Mutating an antibody Fv against a DUF4160 domain-containing protein

The target, a DUF4160 domain-containing protein from Pseudomonadota: MSPVVFRHRGYRFLFYANEGTPREPPHIHVIKDHIDAKFWLWPDVSLAYNDGFDARIVRKLIPIIEAQRGTIERAWNDFFGEAD

The starting antibody Fv: VH: EVQLQQSGTVLARPGASVKMSCEASGYTFTDDRMHWLKKRPGQGLEWIGTINPAKGKTSYNQRFKGKAKLTAVTSTSTAYMELSSLTNEDSAVYYCTRQSTLTPLGNAFAYWGQGTTLTVSS VL: DIQMTQTTSSLSASLGDRVTISCRASQDILKDLTWYQQKPDGTVKLLIYYASRLYSGVPSRFSGSGSGTDYSLTISNLEQEDVANYFCQQSLVHPFTFGGGTKLEIK

A model of the two together, with the target as the first chain:
Amino acid sequence: MSPVVFRHRGYRFLFYANEGTPREPPHIHVIKDHIDAKFWLWPDVSLAYNDGFDARIVRKLIPIIEAQRGTIERAWNDFFGEAD
Amino acid sequence: EVQLQQSGTVLARPGASVKMSCEASGYTFTDDRMHWLKKRPGQGLEWIGTINPAKGKTSYNQRFKGKAKLTAVTSTSTAYMELSSLTNEDSAVYYCTRQSTLTPLGNAFAYWGQGTTLTVSS
Amino acid sequence: DIQMTQTTSSLSASLGDRVTISCRASQDILKDLTWYQQKPDGTVKLLIYYASRLYSGVPSRFSGSGSGTDYSLTISNLEQEDVANYFCQQSLVHPFTFGGGTKLEIK
């Protein structure tokens, strides 16, 4: 199951359980209306891929993810055991 | 070593269709996205679209919807692009390139095929 | 679509020189900017990703900088092997878009 870490204005911020094995660097998926984007948390919040959000939305999502980095990392550690 | 081997030069007539290939090796084909690019002489590169080989899910540049069709065959680690209703404007070099989604390389393309030249002439 | 512009289409310099190649985006791309080298034989190599990060195996005389809409590639201590076409790419959103390139020659 893919636990939702938090929600913001209809966007779901979540992990896919299968992405911790093999261990990936910490990241977060953002889902809305069947559009998926993946963001790395380190060294800066940056796009891993974007399957359909426009630039305005991506610019809005990055500060939200930055503000929640601690929450996301805590949730990452709880689901996958250990963070870098 | 990661390698992307593209199919050979294609000569075609207007109105025809062609299907070109990009065979991947040296990595797990289903872990990454494959992208296709067009390069015409004297012009910059154009992004055609991408395919996620694990699911077959595609995303296209609007300018190429209806022109290009991207597919992948996981058993042979090969991506395909079909171009239909060819015109002289489709004459170009076409590249496949791999986007890593499992490491923080960003959206950069580290590995490119050698290119397939398509010439459409009357 | 986000347009990427390289206003200098060709550049001529001497061995040992420092050159700077510019790339401008039509809107803020949040440093999601990549630099490539295409050699005369057609091979394409990744140089710099995320505006300023050097790809593994690329000589340290290559560097990238910039933010927002304005980005630069700098090549220090030019060598003969640096004769190539250099182009930028944004990958913030689909469609990915590319600069038109800057061809570097050694005089």

The site ran from a strand bearing Ser46 to Asn50, through a loop with Asp51 and Asp54, to a helix presenting Ala55, Val58 and Arg59. It also included Glu24, Lys38, Trp40, Pro43 and Asp44. Binder residues carry the prefix H: (heavy) or L: (light), and unprefixed residues are the target's. Numbering is sequential along each chain rather than by an antibody scheme. All structures and effects on binding were computed by a predictive model, not measured.

1. The first mutant had lysine in place of H:Leu102, which packed against Glu24 from CDR-H3, and tyrosine in place of L:Arg53, which lay on Pro43 and formed a salt bridge with Asp44 from CDR-L2. Its interaction with the target was predicted to be stronger, and it became the best design so far. Lysine kept the packing and added a salt bridge to Glu24, while tyrosine stayed on Pro43 and hydrogen-bonded to Asp44. The new charge pair plausibly helped, though neither mutation was tested alone.

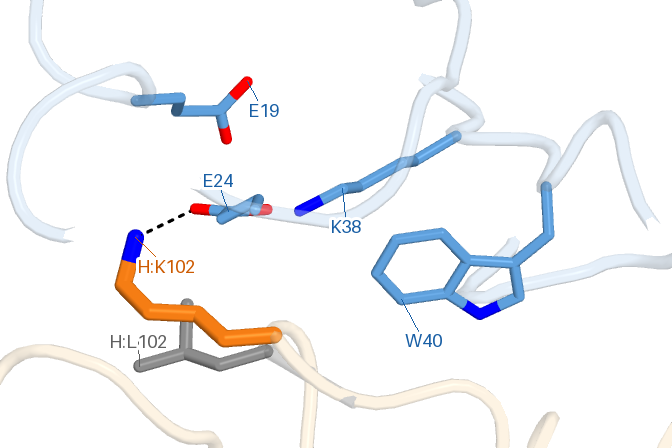
Lysine in place of H:Leu102 near Glu19, Glu24, Lys38 and Trp40, with the old side chain gray, the new one orange and the target's residues blue. In every panel, a dashed line is a polar contact in that particular model; some don't hold up in repeat predictions, and the text doesn't count them.

2. Next came tryptophan in place of H:Arg33, which packed on Tyr49 and paired with Asp51, and glutamine in place of H:Thr101, which touched Tyr49 and bonded to Lys38 through its backbone. The model suggested looser binding than the best design so far. Tryptophan only grazed Tyr49 and Asp51, glutamine kept just the backbone bond, and L:Leu92 lost its backbone bond to Asn50. H:Lys57 took over the salt bridge, so the lost packing on Tyr49 may have mattered more.

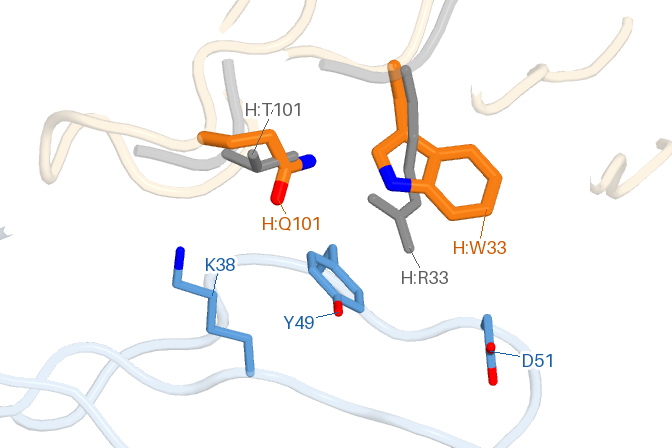
Tryptophan in place of H:Arg33 and glutamine in place of H:Thr101, with Lys38, Tyr49 and Asp51.

3. Leucine went in place of H:Asn107, which brushed Leu47, Ala48 and Tyr49, and aspartate in place of L:Tyr53, the partner of Pro43 and Asp44. The pair was expected to leave the complex about as stable, and was not kept. Leucine packed on Leu47, but aspartate made no lasting contact and H:Gln99 lost its bond to the Ala48 backbone. Gains and losses may have cancelled.

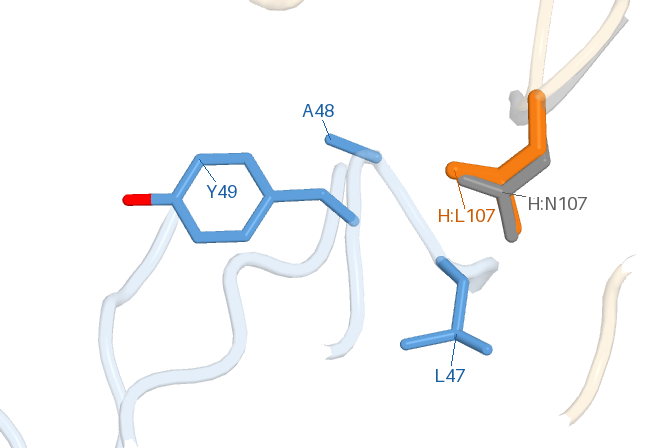
Leucine in place of H:Asn107, with Leu47, Ala48 and Tyr49.

4. This mutant had tyrosine in place of H:Lys102, which paired with Glu24, and leucine in place of L:Tyr53, which contacted Pro43 and Asp44. The predicted interaction was greatly weakened. The model could not place the binder reliably, so no new contacts could be read, although neither replacement could have reproduced its predecessor's polar link to an acid.

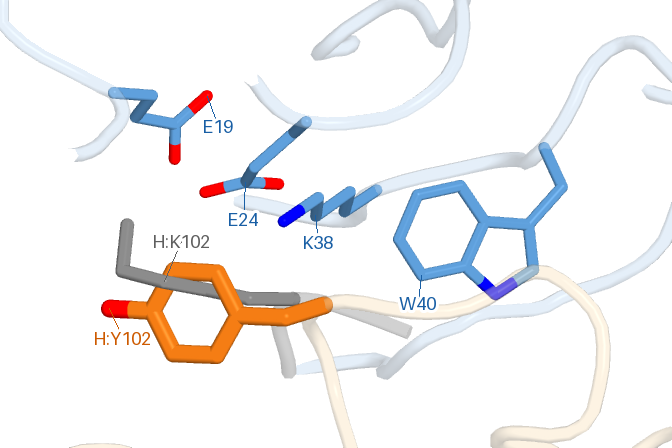
Tyrosine in place of H:Lys102, with Glu19, Glu24, Lys38 and Trp40.

5. Histidine was put in place of H:Arg33, the partner of Tyr49 and Asp51, and serine in place of H:Leu105, which skimmed Trp40. Computed binding was on par with the best design so far, which stayed unchanged. Histidine still packed on Tyr49, while serine had no stable contact. H:Lys57 again bridged to Asp51, and the H:Thr103 backbone bonded to Trp40. Arginine thus seemed replaceable when both its roles were covered.

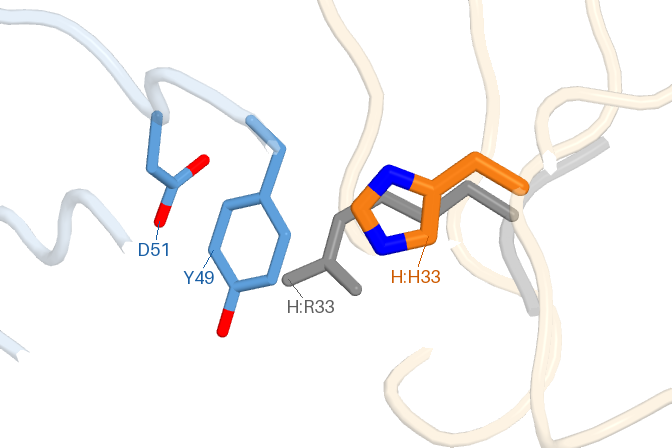
Histidine in place of H:Arg33, with Tyr49 and Asp51.

6. The only mutation here was glutamate in place of L:Ser91, which lightly touched Leu47. It was expected to leave binding essentially unchanged, and was not carried forward. Glutamate touched Leu47 just as lightly, suggesting a position peripheral enough to tolerate a charge.

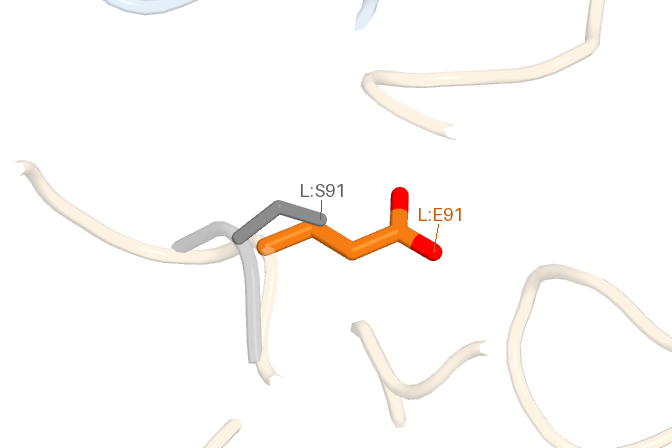
Glutamate in place of L:Ser91, with no target residue near enough to draw.

7. In CDR-L3, isoleucine went in place of L:Leu92, which packed on Ala55 and Val58 and bonded to Asn50 through its backbone. Tyrosine went in place of L:His94, by then barely reaching Asn50. The interaction was predicted to be strengthened, making this the best design so far. Isoleucine kept leucine's contacts, and tyrosine grazed Asn50 and Asp51. Such similar contacts did not explain the gain, though β-branched isoleucine may have steadied the loop.

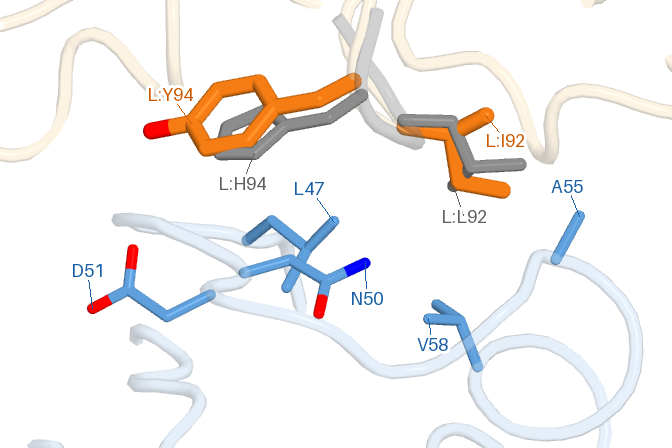
Isoleucine in place of L:Leu92 and tyrosine in place of L:His94, with Leu47, Asn50, Asp51, Ala55 and Val58.

8. The next mutant had tyrosine in place of L:Leu30, which rested on Val58 and Arg59, and phenylalanine in place of L:Tyr53, which contacted Pro43 and Asp44. It was modelled as a looser binder than the best design so far. The new tyrosine packed on Arg59 and Ile62, while L:Asp28 lost its packing and backbone bond with Arg59. Phenylalanine stayed on Pro43 but had no hydroxyl for Asp44. Either crowding at the helix or that missing bond could have been responsible.

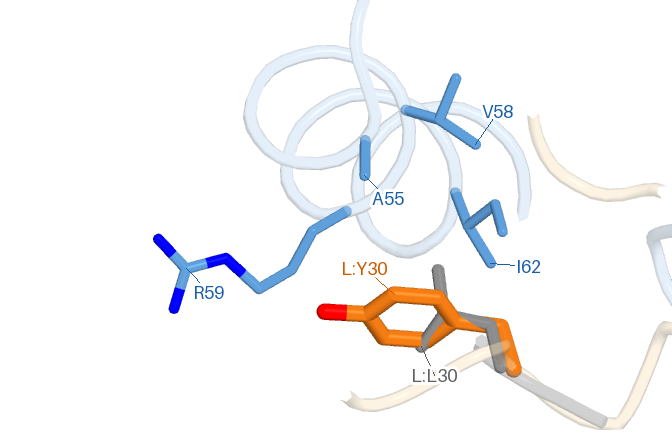
Tyrosine in place of L:Leu30, with Ala55, Val58, Arg59 and Ile62.

9. Tyrosine was tried in place of L:Ile92, which contacted Asn50, Ala55 and Val58, with histidine in place of L:Val93, which packed on Asp54 and Ala55. The mutations were expected to weaken the complex severely. No trustworthy binding arrangement emerged. Perhaps the rings were too bulky for a helix surface that compact aliphatic side chains had fitted closely.

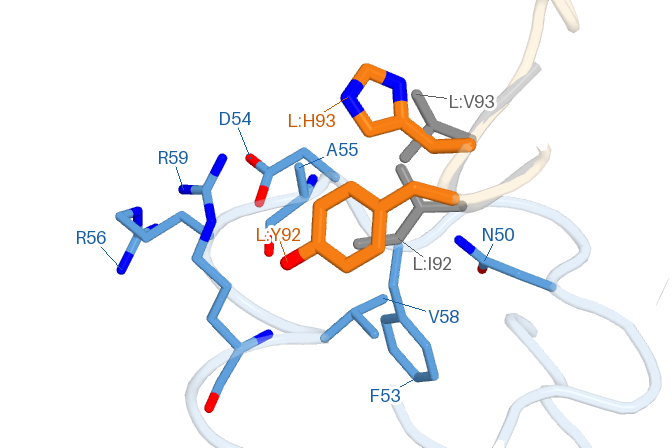
Tyrosine in place of L:Ile92 and histidine in place of L:Val93, laid onto the earlier design's pose, with Asn50 and the stretch around Ala55, Val58 and Arg59.

10. Leucine returned in place of both H:Lys102, the partner of Glu24, and L:Ile92, which contacted Asn50, Ala55 and Val58. In this mutant the predicted interaction was weakened. H:Leu102 packed on Glu24 without a salt bridge, while L:Leu92 matched isoleucine's contacts. The lost charge pair was the visible explanation, but a cost at L:92 could not be excluded.

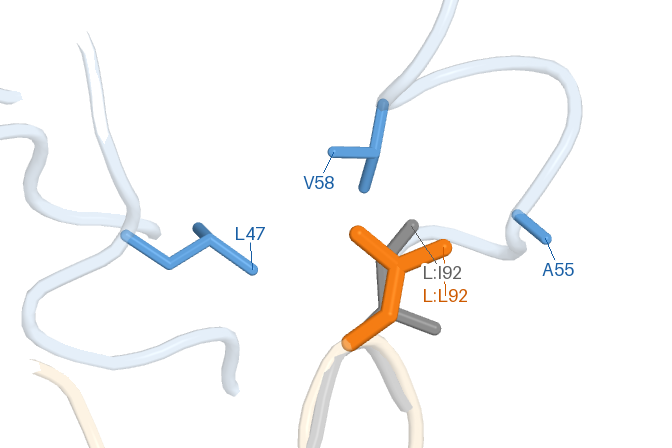
Leucine in place of L:Ile92, with Leu47, Ala55 and Val58.

11. Tyrosine was introduced alone in place of H:Asn107, which brushed Leu47 to Tyr49. Computed binding was looser than in the best design so far. The ring packed on Tyr49 and hydrogen-bonded to the Asn50 backbone, but L:Tyr50 lost contact with Asp44. The added bulk may have shifted the binder, so that new local contacts came at a cost elsewhere.

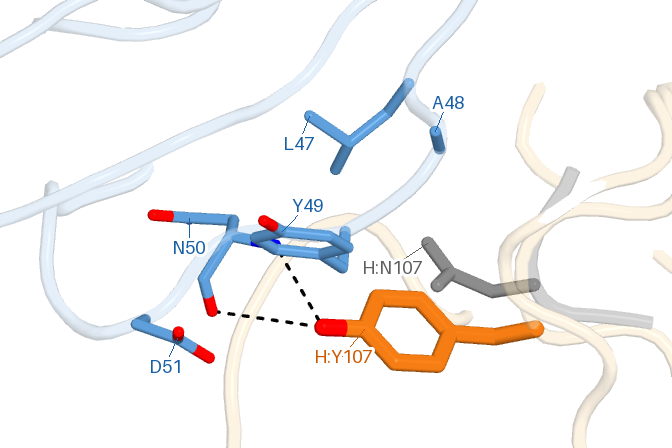
Tyrosine in place of H:Asn107, with the stretch from Leu47 to Asp51.

12. This mutant combined valine in place of H:Arg33, which engaged Tyr49 and Asp51, with phenylalanine in place of L:Tyr53, which engaged Pro43 and Asp44. The complex was expected to be much weaker. Valine made no persistent contact, and phenylalanine kept only Pro43. Valine was probably too short to reach Tyr49, and no other residue took over Asp51.

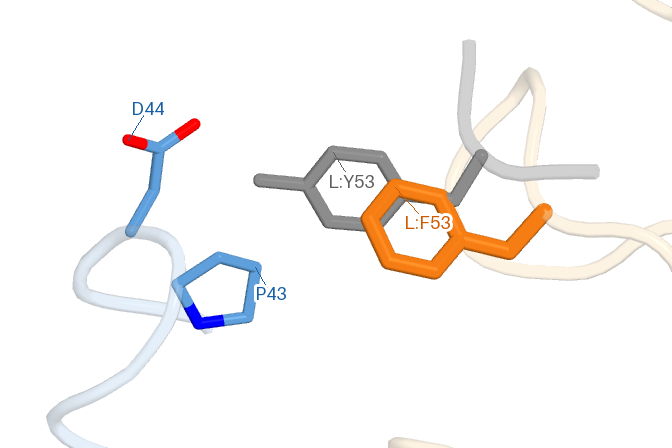
Phenylalanine in place of L:Tyr53, with Pro43 and Asp44.

13. Serine was tested alone in place of L:Leu30, which packed on Val58 and Arg59. The interaction was predicted to be strengthened, and this became the best design so far. Serine only grazed Arg59 and Ile62, so added contact was not the reason. A small polar residue may have given Arg59 room to settle against L:Asp28, consistent with the contacts lost when tyrosine sat here.

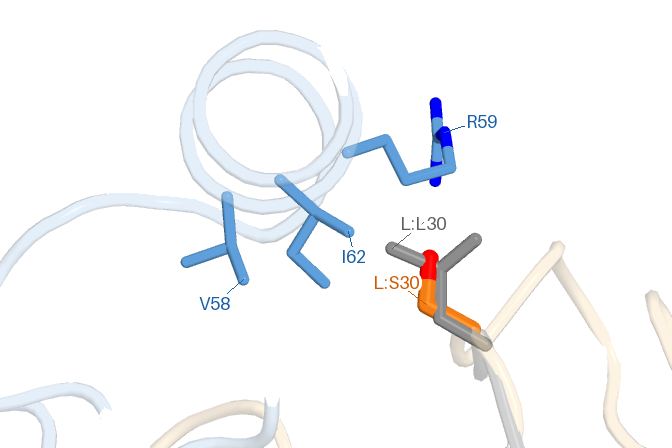
Serine in place of L:Leu30, with Val58, Arg59 and Ile62.

14. Glutamine went in place of both L:Tyr50, which packed on Ser46 and bonded to the Val45 backbone, and L:Ile92, which contacted Asn50, Ala55 and Val58. The model indicated far looser binding than the best design so far. L:Gln50 kept Ser46 but lost the hydrogen bond. L:Gln92 retained isoleucine's contacts, though a polar amide probably suited nonpolar Ala55 and Val58 less well. The two effects could not be separated.

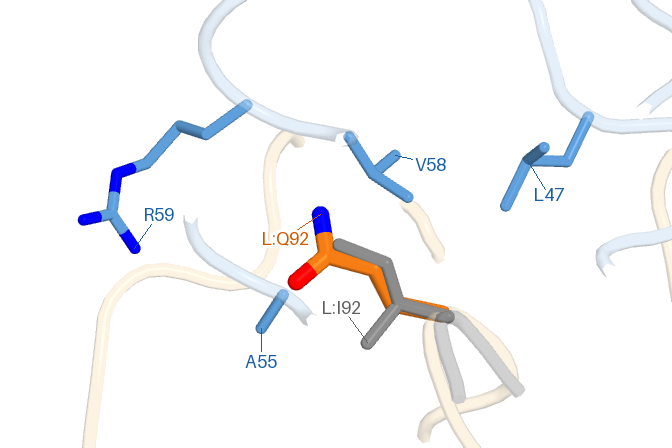
Glutamine in place of L:Ile92, with Leu47, Ala55, Val58 and Arg59.

15. Leucine was put in place of both L:Ile92, at Asn50, Ala55 and Val58, and L:Tyr94, which skimmed Asn50 and Asp51. These mutations were expected to weaken the complex greatly. L:Leu92 kept the same contacts, and L:Leu94 grazed only Asn50. So small a change in contacts did not account for the drop, although leucine may have been a poor neighbor for this polar loop.

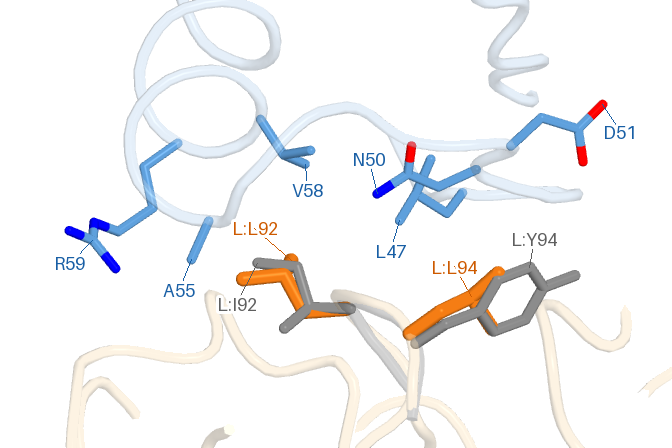
Leucine in place of both L:Ile92 and L:Tyr94, with Leu47, Asn50, Asp51, Ala55, Val58 and Arg59.

16. Aspartate went in place of H:Arg33, the partner of Tyr49 and Asp51, and arginine in place of H:Lys102, the partner of Glu24. The predicted interaction was sharply weakened. Arginine preserved the packing and salt bridge with Glu24, whereas aspartate had no lasting contact. Aspartate was therefore the likelier cause, abandoning Tyr49 and bringing a like charge toward Asp51.

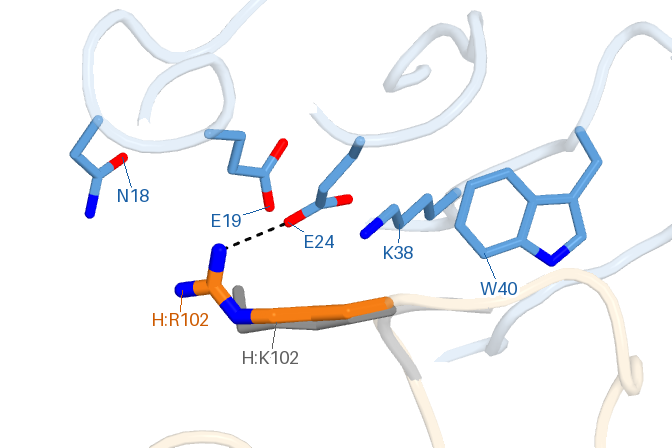
Arginine in place of H:Lys102, with Asn18, Glu19, Glu24, Lys38 and Trp40.

17. This mutant had proline in place of H:Ser100, which made no stable target contact, and methionine in place of L:Ser91, which brushed Leu47. Modelled binding was on par with the best design so far, and neither mutation was kept. Proline stayed clear of the target and methionine merely brushed Leu47, so both positions appeared peripheral.

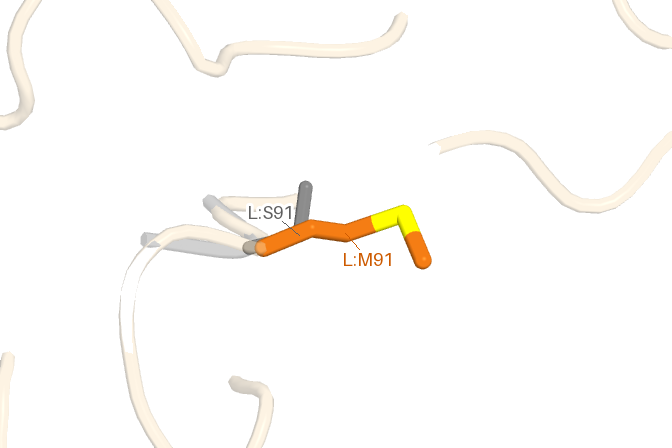
Methionine in place of L:Ser91, with no target residue near enough to draw.

The best design overall was mutant 13, carrying H:Lys102, L:Ser30, L:Tyr53, L:Ile92 and L:Tyr94. It was predicted to bind far better than the starting Fv, with a confidently modelled interface.

Its sequence: VH: EVQLQQSGTVLARPGASVKMSCEASGYTFTDDRMHWLKKRPGQGLEWIGTINPAKGKTSYNQRFKGKAKLTAVTSTSTAYMELSSLTNEDSAVYYCTRQSTKTPLGNAFAYWGQGTTLTVSS VL: DIQMTQTTSSLSASLGDRVTISCRASQDISKDLTWYQQKPDGTVKLLIYYASYLYSGVPSRFSGSGSGTDYSLTISNLEQEDVANYFCQQSIVYPFTFGGGTKLEIK

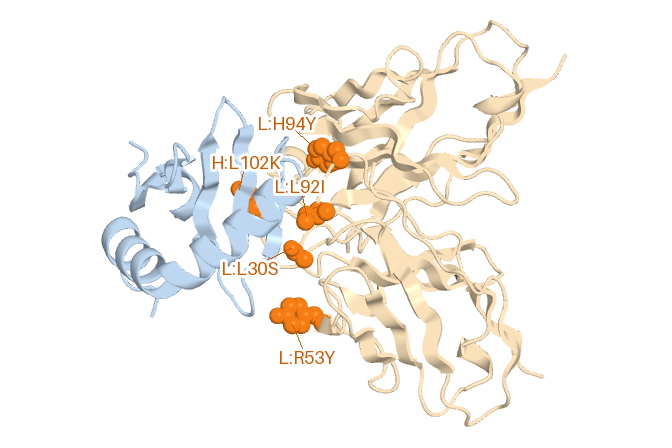
The whole final complex, with the target pale blue, the binder pale orange and side chains that differ from the start as orange spheres.

In the heavy chain, the predictions favored a positive side chain at H:102 for Glu24, and one at H:33 able to pack on Tyr49, with a nearby positive charge for Asp51. Arginine filled both roles at H:33, and histidine sufficed in a mutant where H:Lys57 helped. H:Gln99, H:Thr101 and H:Pro104 completed this side, contacting Ala48, Lys38 and Tyr49, and Pro25 and Trp40, respectively.

In the light chain, they favored tyrosines at L:50 and L:53, offering packing and hydrogen bonds along Pro43 to Ser46, although one mutant lost the L:53 contacts without net cost. The helix appeared to suit compact nonpolar L:Ile92 and L:Val93, with L:Tyr94 alongside, and a small residue at L:30 beside the contact between L:Asp28 and Arg59. The predictions argued against tyrosine at H:107 and, less certainly because the mutations came in pairs, against valine, aspartate or tryptophan at H:33, rings at L:30, L:92 or L:93, glutamine at L:50 or L:92, and leucine at L:94.